The target was adenosylmethionine-8-amino-7-oxononanoate aminotransferase from an Opitutae bacterium, an enzyme of biotin synthesis; the sequence used may be only one domain of it. The binder was a minibinder of 68 residues, with three helices joined by loops.

Target sequence: MLASGQVAERASLLGHEMEAAFTGHAHVRTFRQLGLTGSVEFKPASVDCWPTDTRAGYRVALAARRHGLVIRPLGDSILFVPPISIQADEVKHLVRAVRLAMDDTLSSLPTATR

Starting binder sequence: SPGENPNEPVPEALDRIAEIGRGDRAAVERILDDGLRERERRLRRQGIADAAALTAALRRFLLDVIFN

Computed backbone of the complex, before any changes:
């Protein structure tokens, strides 16, 4: 049996890392967590919505590969469902890589529709 | 690399959902439920006591993210 206390500790670590990376961030609309699962939805800093078909999550996911992370975008979001065996350093790396990818990408995306 | 695991059934289901899009909710639910069922079986083999409840909670979370 996996030690449920280790899973809970890693989920708590994920929560702390996400709070540090995403709370108050100009490009984060919302972020959510359920145990080791999480999502972050991106937004433009200066306007309310991305242009149609921006797919900000896809663009962040591409940039994340340069930081050693392969992750699944969905529209303007990143959604992560890591294995329950994920280690603490991998949890930190996941959130850090997403954050670095956001910093590389989101401020330069087009915000005008025409 | 963290977050990536091609052996994991729910990430694979999410890849398929991304390919077909969200227009057919029943198809999305079927694909997701197949992945969730396999994930639940693996949790049980790993000795996770409350695998069914965790799977139900994950299902609600993922559907909310996908459709909202």
């Amino acid at each position: 049996m996996l030690a449920s206390g280790q899973v809970a500790e890693r989920a708590s670590l994920l929560g702390h890392e996400m709070e540090a990376a995403f709370t108050g961030h100009a490009h984060v609309r919302t972020f959510r967590q359920l145990g080791l699962t999480g999502s972050v939805e991106f937004k433009p800093a200066s306007v309310d919505c991305w242009p149609t078909d921006t797919r900000a999550g896809y663009r962040v996911a591409l940039a994340a590969r340069r930081h050693g992370l392969v992750i699944r975008p969905l529209g303007d979001s990143i959604l992560f469902v890591p294995p329950i065996s994920i280690q603490a350093d991998e949890v930190k790396h996941l959130v850090r890589a997403v954050r670095l990818a956001m910093d590389d990408t989101l401020s330069s995306l087009p915000t005008a529709t025409r | 690399s963290p977050g990536e695991n091609p052996n994991e059934p729910v990430p694979e289901a999410l890849d398929r959902i991304a390919e077909i899009g969200r227009g057919d909710r029943a198809a999305v639910e079927r694909i997701l439920d197949d992945g969730l069922r396999e994930r639940e079986r693996r949790l049980r083999r790993q000795g996770i006591a409350d695998a069914a409840a965790l799977t139900a909670a994950l299902r609600r979370f993922l559907l909310d993210v996908i459709f909202n």

The site on the target combined strand residues (R32, Q33, L34, T37, G38, S39 and L79) with loop residues (M1, R72, P73, L74, V81, P82, P83 and I84). It was largely nonpolar, with positive charge at R32 and R72. In the starting design, helix 1 of the binder lay near R72, L79 and V81, while helix 3 covered the strands, with F61 reaching R32 through G38. L43 and I48 met I84, and the N-terminal loop touched V70, E90 and H93.

All the structures, and all the effects on binding described here, were computed by a structure prediction model; none was measured in a laboratory. Each variant was compared with the template, the best design up to that point, which at first was the starting design.

### Variant 1: positions 2 and 57

The edits were P to E at position 2, in the N-terminal loop, and A to M at position 57, in helix 3. The variant ranked lower than the template. P2 had rested against the target's E90 and H93, and E2 held no lasting contact there. M57 gained packing on L34, but E4 lost its packing on V70. An acidic side chain probably suited the surroundings of E90 poorly, though the two edits were not separated. The starting design remained the template.

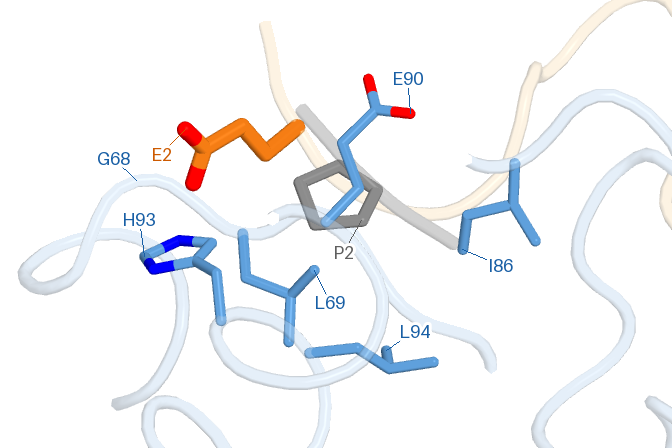
P to E at position 2, with the old side chain in gray, the new one in orange and target residues, including E90 and H93, in blue. Throughout, dashed lines are the polar contacts of just the one model drawn; the discussion ignores those that don't recur across predictions.

### Variant 2: position 10

The edit was V to W at position 10, in helix 1. It was expected to hurt binding. V10 had packed on the target's V81; W10 found no stable partner, and the whole binder moved in the model. N5 gained packing on V70 and R39 a hydrogen bond to the backbone of P82, while P2 lost H93 and E4 lost V70. The likely reason is size, since tryptophan is far bulkier than valine. The template was unchanged.

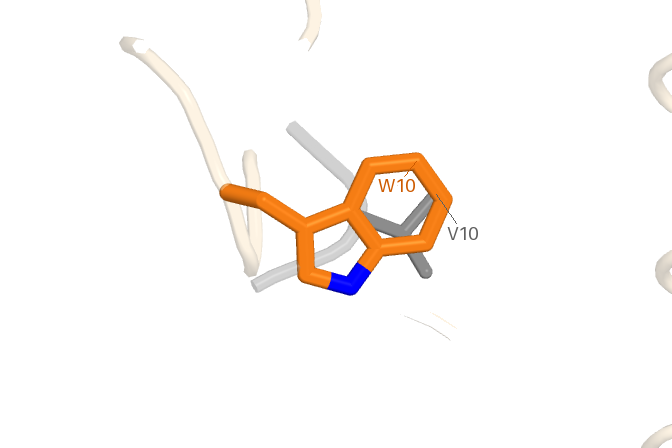
V to W at position 10, with the old binder laid onto the new placement and no target residue close enough to be drawn.

### Variant 3: positions 5 and 58

The edits were N to L at position 5, in the N-terminal loop, and L to F at position 58, in helix 3. Predicted binding was reduced. In the template, N5 made only slight contact with R72 and P83, while L58 packed on T37. The model did not place either new side chain reliably, so the contacts could not explain the result or divide it between the edits. The starting design was kept.

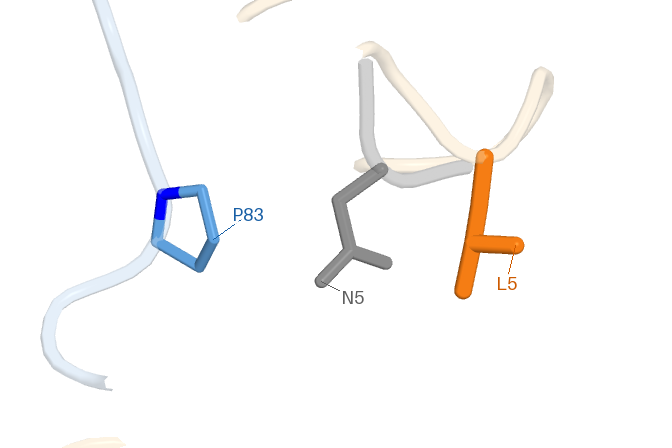
N to L at position 5, near P83 of the target.

### Variant 4: positions 4 and 61

The edits were E to N at position 4, in the N-terminal loop, and F to L at position 61, in helix 3. Together they were predicted to destabilize the complex. E4 had packed on V70 and shared a backbone-to-backbone hydrogen bond with it; F61 had covered R32, Q33, L34, T37 and G38. Neither replacement had a dependable position in the model. Loss of the broad aromatic ring at position 61 may have contributed, but no variant tested it alone. The template stayed as it was.

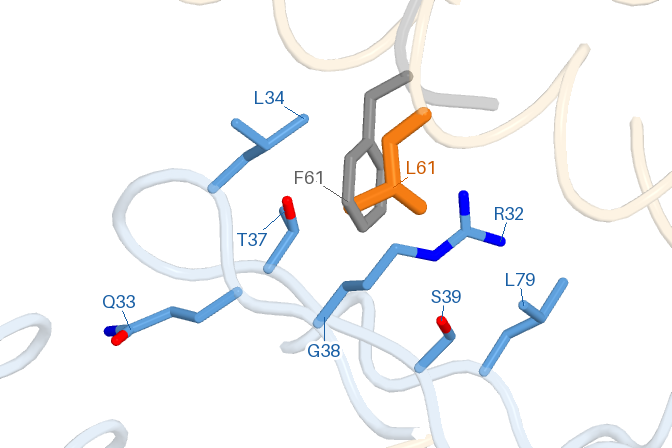
F to L at position 61, with R32, Q33, L34, T37 and G38 among the target residues drawn.

### Variant 5: position 11

The edit was P to V at position 11, in helix 1. The variant ranked higher than the template and replaced it. P11 had packed on V81, whereas V11 only grazed R72 and V81, so its own contacts did not account for the gain. The binder shifted: N5 now packed on P83, and N7 packed on V81 and made a hydrogen bond to the backbone of P82. P2 lost E90 and H93, and E4 lost V70. The new contacts around P82 and P83 may have outweighed those losses.

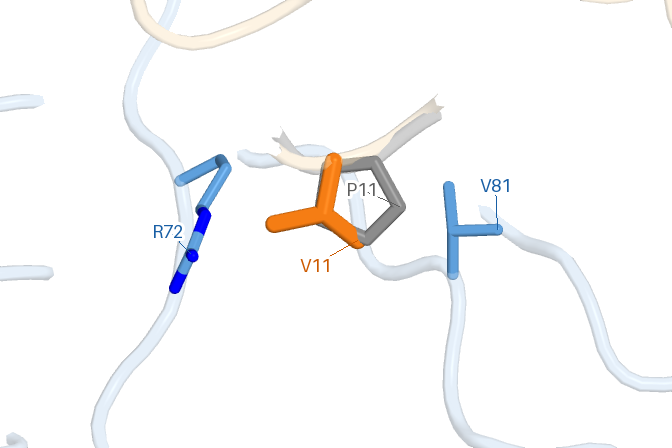
P to V at position 11, beside R72 and V81 of the target.

### Variant 6: position 7

The edit was N to A at position 7, at the start of helix 1. It produced a large predicted loss. N7 had packed on V81 and bonded to the backbone of P82; A7 kept the packing but, lacking a polar side chain, could not keep the hydrogen bond. R22 also lost L74, and L58 lost L34. The missing polar contact is a plausible part of the explanation. The template, with V11, was retained.

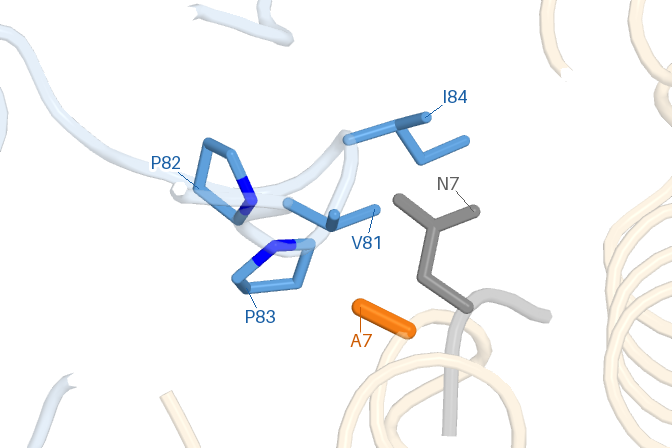
N to A at position 7, facing V81, P82, P83 and I84 of the target.

### Variant 7: position 11

The edit was V to A at position 11, in helix 1. Predicted binding was essentially unchanged. V11 had made marginal contact with R72 and V81, and A11 made marginal contact with R72 alone. The valine side chain therefore seemed to matter little, which suggests that the earlier gain at this position owed more to removing proline than to adding valine. V11 stayed in the template.

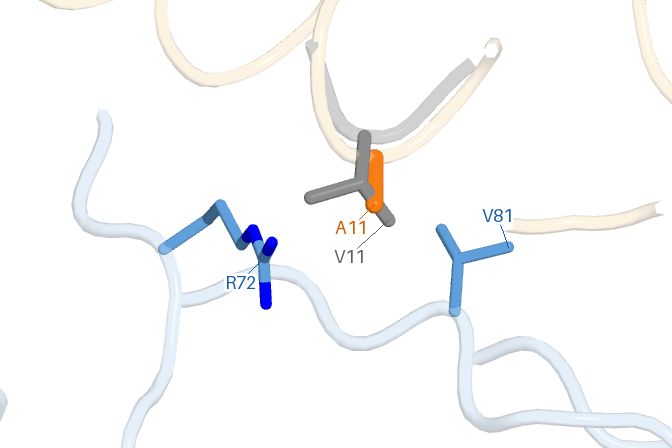
V to A at position 11, with R72 and V81 of the target.

### Variant 8: position 6

The edit was P to D at position 6, in the loop just before helix 1. This was predicted to stabilize the complex, and the variant became the template. P6 had hardly met I84, while D6 packed on P83 and I84 and made a hydrogen bond to the backbone of I84. Proline's side chain cannot form such a bond, which probably favored aspartate. N7 exchanged its bond to the backbone of P82 for one to V81 and packed on P82 and P83. N5 lost P83, and R22 lost L74.

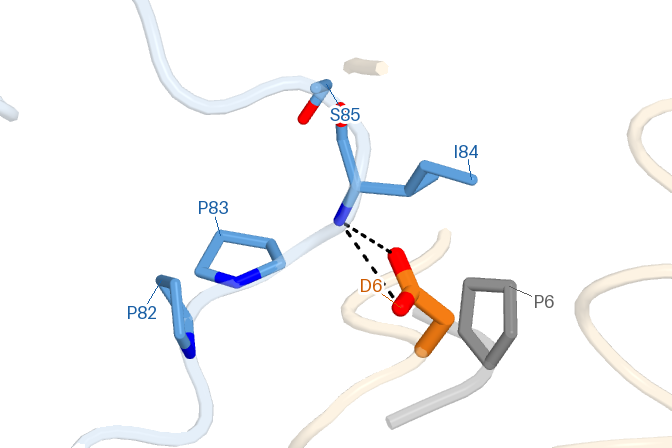
P to D at position 6, with P82, P83, I84 and S85 of the target.

### Variant 9: position 15

The edit was D to K at position 15, in helix 1. The variant ranked about level with the template. D15 had packed on R72 and formed a salt bridge with it; K15 instead put a second positive charge close to that arginine. A clear penalty might have been expected from charge alone, but none was predicted, and the contacts do not show why. D15 was kept.

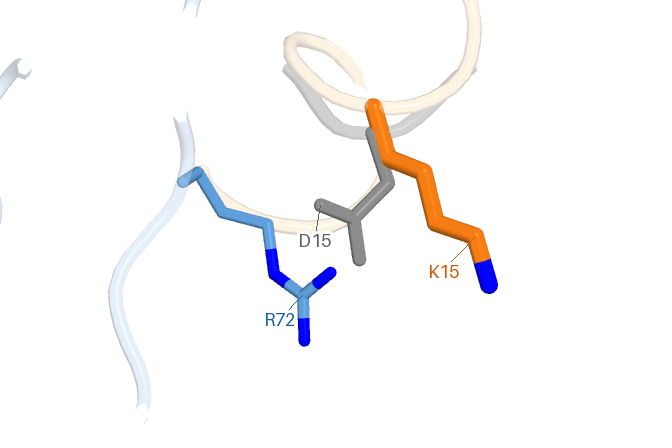
D to K at position 15, close to R72 of the target.

### Variant 10: position 47

The edit was G to W at position 47, in the loop before I48. It was expected to hurt binding. G47 had come only slightly near the target's M1, and W47 packed on it. The added contact brought no predicted benefit, and nothing in the listed contacts explains the loss. The template kept G47.

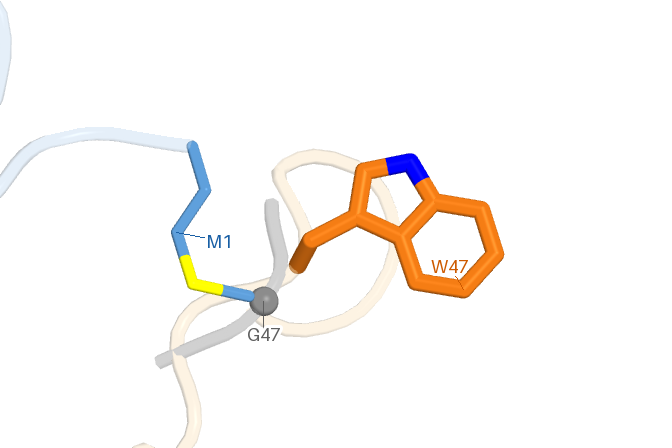
G to W at position 47, against M1 of the target.

### Variant 11: positions 62 and 64

The edits were L to E at position 62 and D to S at position 64, both in helix 3. Predicted binding was greatly reduced. L62 had lightly touched L79, and D64 had formed a salt bridge with R32. The model gave neither new side chain a trustworthy position. Putting a charge near nonpolar L79 and removing one beside R32 are both plausible causes, but the edits were not tested apart. The template did not change.

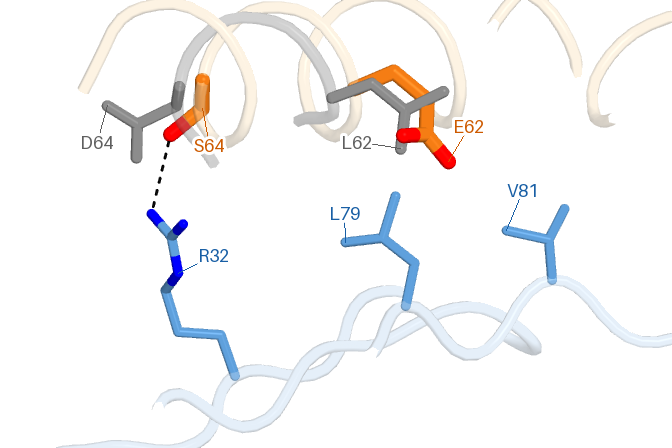
L to E at position 62 and D to S at position 64, with R32, L79 and V81 of the target.

### Variant 12: position 15

The edit was D to S at position 15, in helix 1. Predicted binding was again about the same. The salt bridge and packing of D15 on R72 gave way to a hydrogen bond from S15 to R72. With serine and lysine both tolerated here, the salt bridge appeared to add little to the predicted ranking. D15 remained in the template.

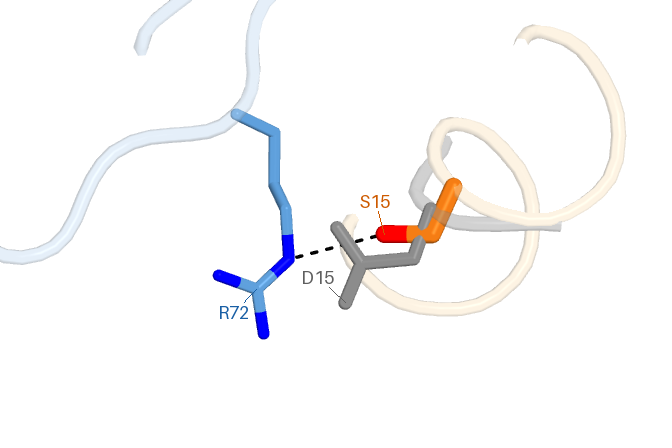
D to S at position 15, with R72 of the target.

### Variant 13: positions 17 and 66

The edits were I to T at position 17, in helix 1, and I to P at position 66, in helix 3. The variant ranked far lower than the template. I17 had slightly touched L74, and T17 held no lasting contact; I66 had packed on L74, and P66 only brushed L74 and G75. A57 gained L34, F61 gained S39, and V65 exchanged S39 for L74. Proline generally fits poorly within a helix, a likely contributor, though the edits were not separated. The template was retained.

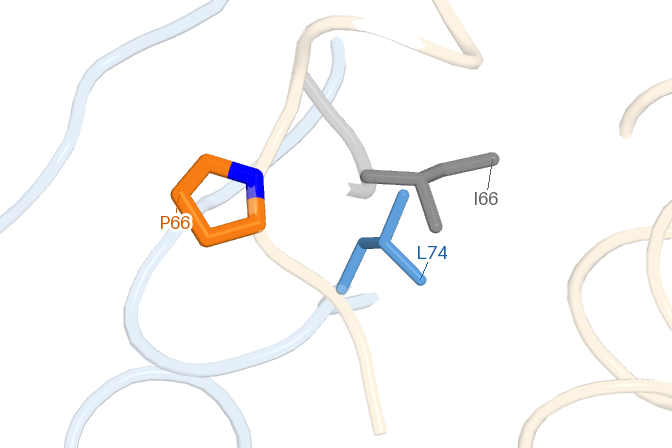
I to P at position 66, near L74 of the target.

### Variant 14: positions 3 and 7

The edits were G to E at position 3, in the N-terminal loop, and N to A at position 7, in helix 1. Together they were expected to help, and the variant became the template. E3, like G3, had no stable target contact. A7 gave up the hydrogen bond to the backbone of V81 but still packed on V81, P82 and P83, and L62 gained packing on L79. Alanine at position 7 had fared badly before D6 was present, so its effect may depend on its neighbors. The share of each edit is unknown.

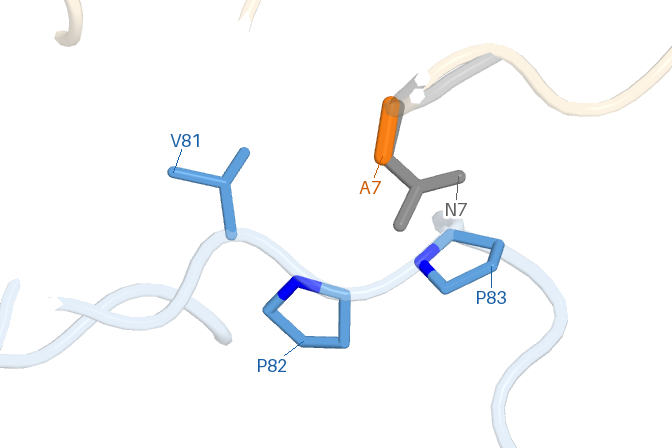
N to A at position 7, against V81, P82 and P83 of the target.

### Variant 15: position 10

The edit was V to W at position 10, in helix 1, now tried in the newer template. A large predicted loss followed. W10 still packed on V81, as V10 had, but the binder shifted and D6 lost its packing on P83 and I84 along with its hydrogen bond to the backbone of I84. Tryptophan's bulk probably could not be accommodated without disturbing the neighboring loop. V10 was kept.

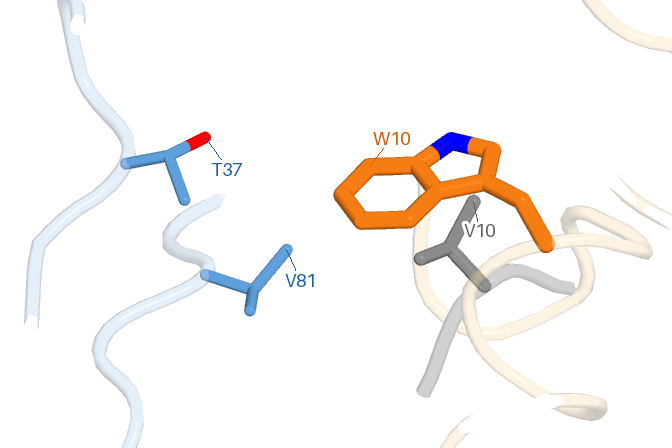
V to W at position 10, with T37 and V81 of the target.

### Variant 16: position 7

The edit was A to L at position 7, in helix 1. It was predicted to destabilize the complex strongly. L7 packed on the same V81, P82 and P83 as A7, yet D6 lost P83, V10 lost V81 and L43 lost I84. The larger side chain probably crowded its surroundings. The template kept A7.

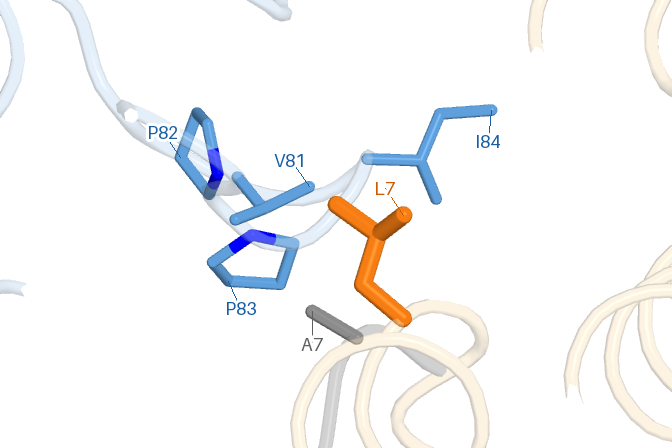
A to L at position 7, facing V81, P82, P83 and I84 of the target.

### Variant 17: position 5

The edit was N to D at position 5, in the N-terminal loop. No real change in predicted binding resulted. N5 had packed on P83, and D5 only skimmed it. That contact may therefore contribute little, and the added negative charge had no evident effect. N5 stayed in place.

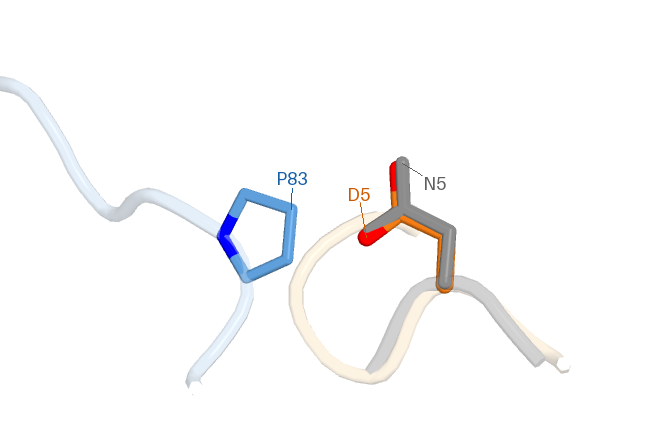
N to D at position 5, beside P83 of the target.

### Variant 18: position 5

The edit was N to Y at position 5. The variant ranked below the template. Y5 still packed on P83, but A7 lost its own packing on that residue. The larger aromatic side chain may have displaced a useful neighbor. The template was again left with N5.

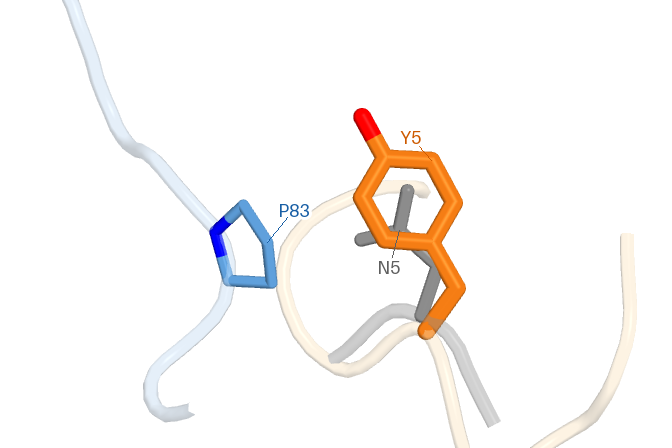
N to Y at position 5, against P83 of the target.

### Variant 19: position 6

The edit was D to P at position 6, restoring the starting residue in the current template. Predicted binding fell sharply. P6 had no lasting target contact, so the packing on P83 and I84 and the hydrogen bond to the backbone of I84 all disappeared. A7 also lost P82 and P83, and L43 lost I84. Together with the earlier opposite edit, this supports a polar side chain that can bond here. The template did not change.

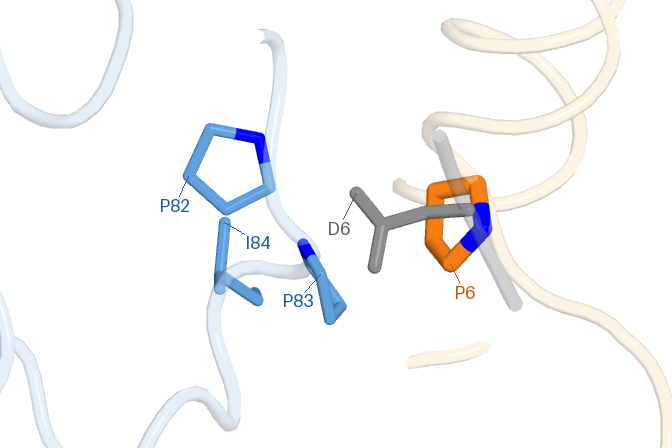
D to P at position 6, with P82, P83 and I84 of the target.

### Overall result

The best design overall was the template set by variant 14. It carried E3, D6, A7 and V11 and ranked far higher than the starting design, with a predicted interface the model placed confidently.

Final binder sequence: SPEENDAEPVVEALDRIAEIGRGDRAAVERILDDGLRERERRLRRQGIADAAALTAALRRFLLDVIFN

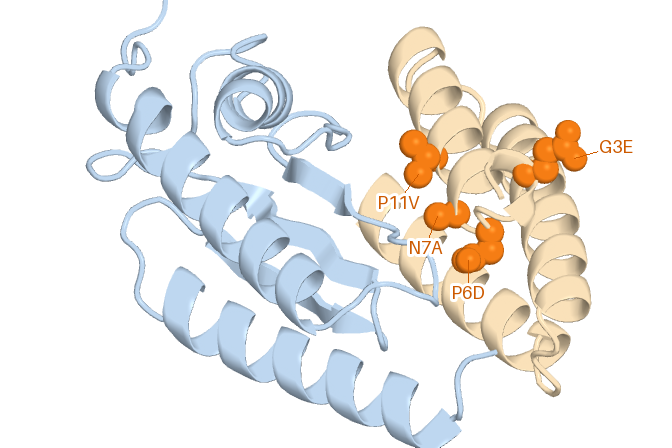
The whole final complex, with the target in pale blue, the binder in pale orange and the side chains that differ from the start as orange spheres.

### What this target wants from a binder

The predictions favored a close fit against the target's V81 to I84 loop. Position 6 had the clearest requirement: aspartate, which packed on P83 and I84 and bonded to the backbone of I84, was preferred to proline in both directions of the exchange. Position 10 favored compact, nonpolar valine against V81, and tryptophan was unfavorable in both templates tested. At position 7, small alanine worked in the final setting and leucine did not; asparagine had served earlier, so the preference depends on context. At position 11, valine and alanine ranked alike, and both are better guesses than proline.

Position 5 tolerated asparagine or aspartate but not tyrosine. Position 15 accepted aspartate, serine or lysine, so its salt bridge with R72 looked optional.

Helix 3 carried the contacts with the strands: L58 on T37, F61 across R32 to G38, L62 on L79, D64 with R32, V65 on S39 and L79, and I66 on L74. Keeping these nonpolar side chains and the acidic D64 is a sensible default, but edits at positions 58, 61, 62, 64 and 66 were tried only in pairs, and V65 was never changed. L43 and I48, packed on I84, were also left untested.

The main thing to avoid was bulk near the V81 to I84 loop. Added contact was not enough by itself: W10, L7 and Y5 all touched the target, yet each was predicted to weaken binding as neighboring contacts were lost.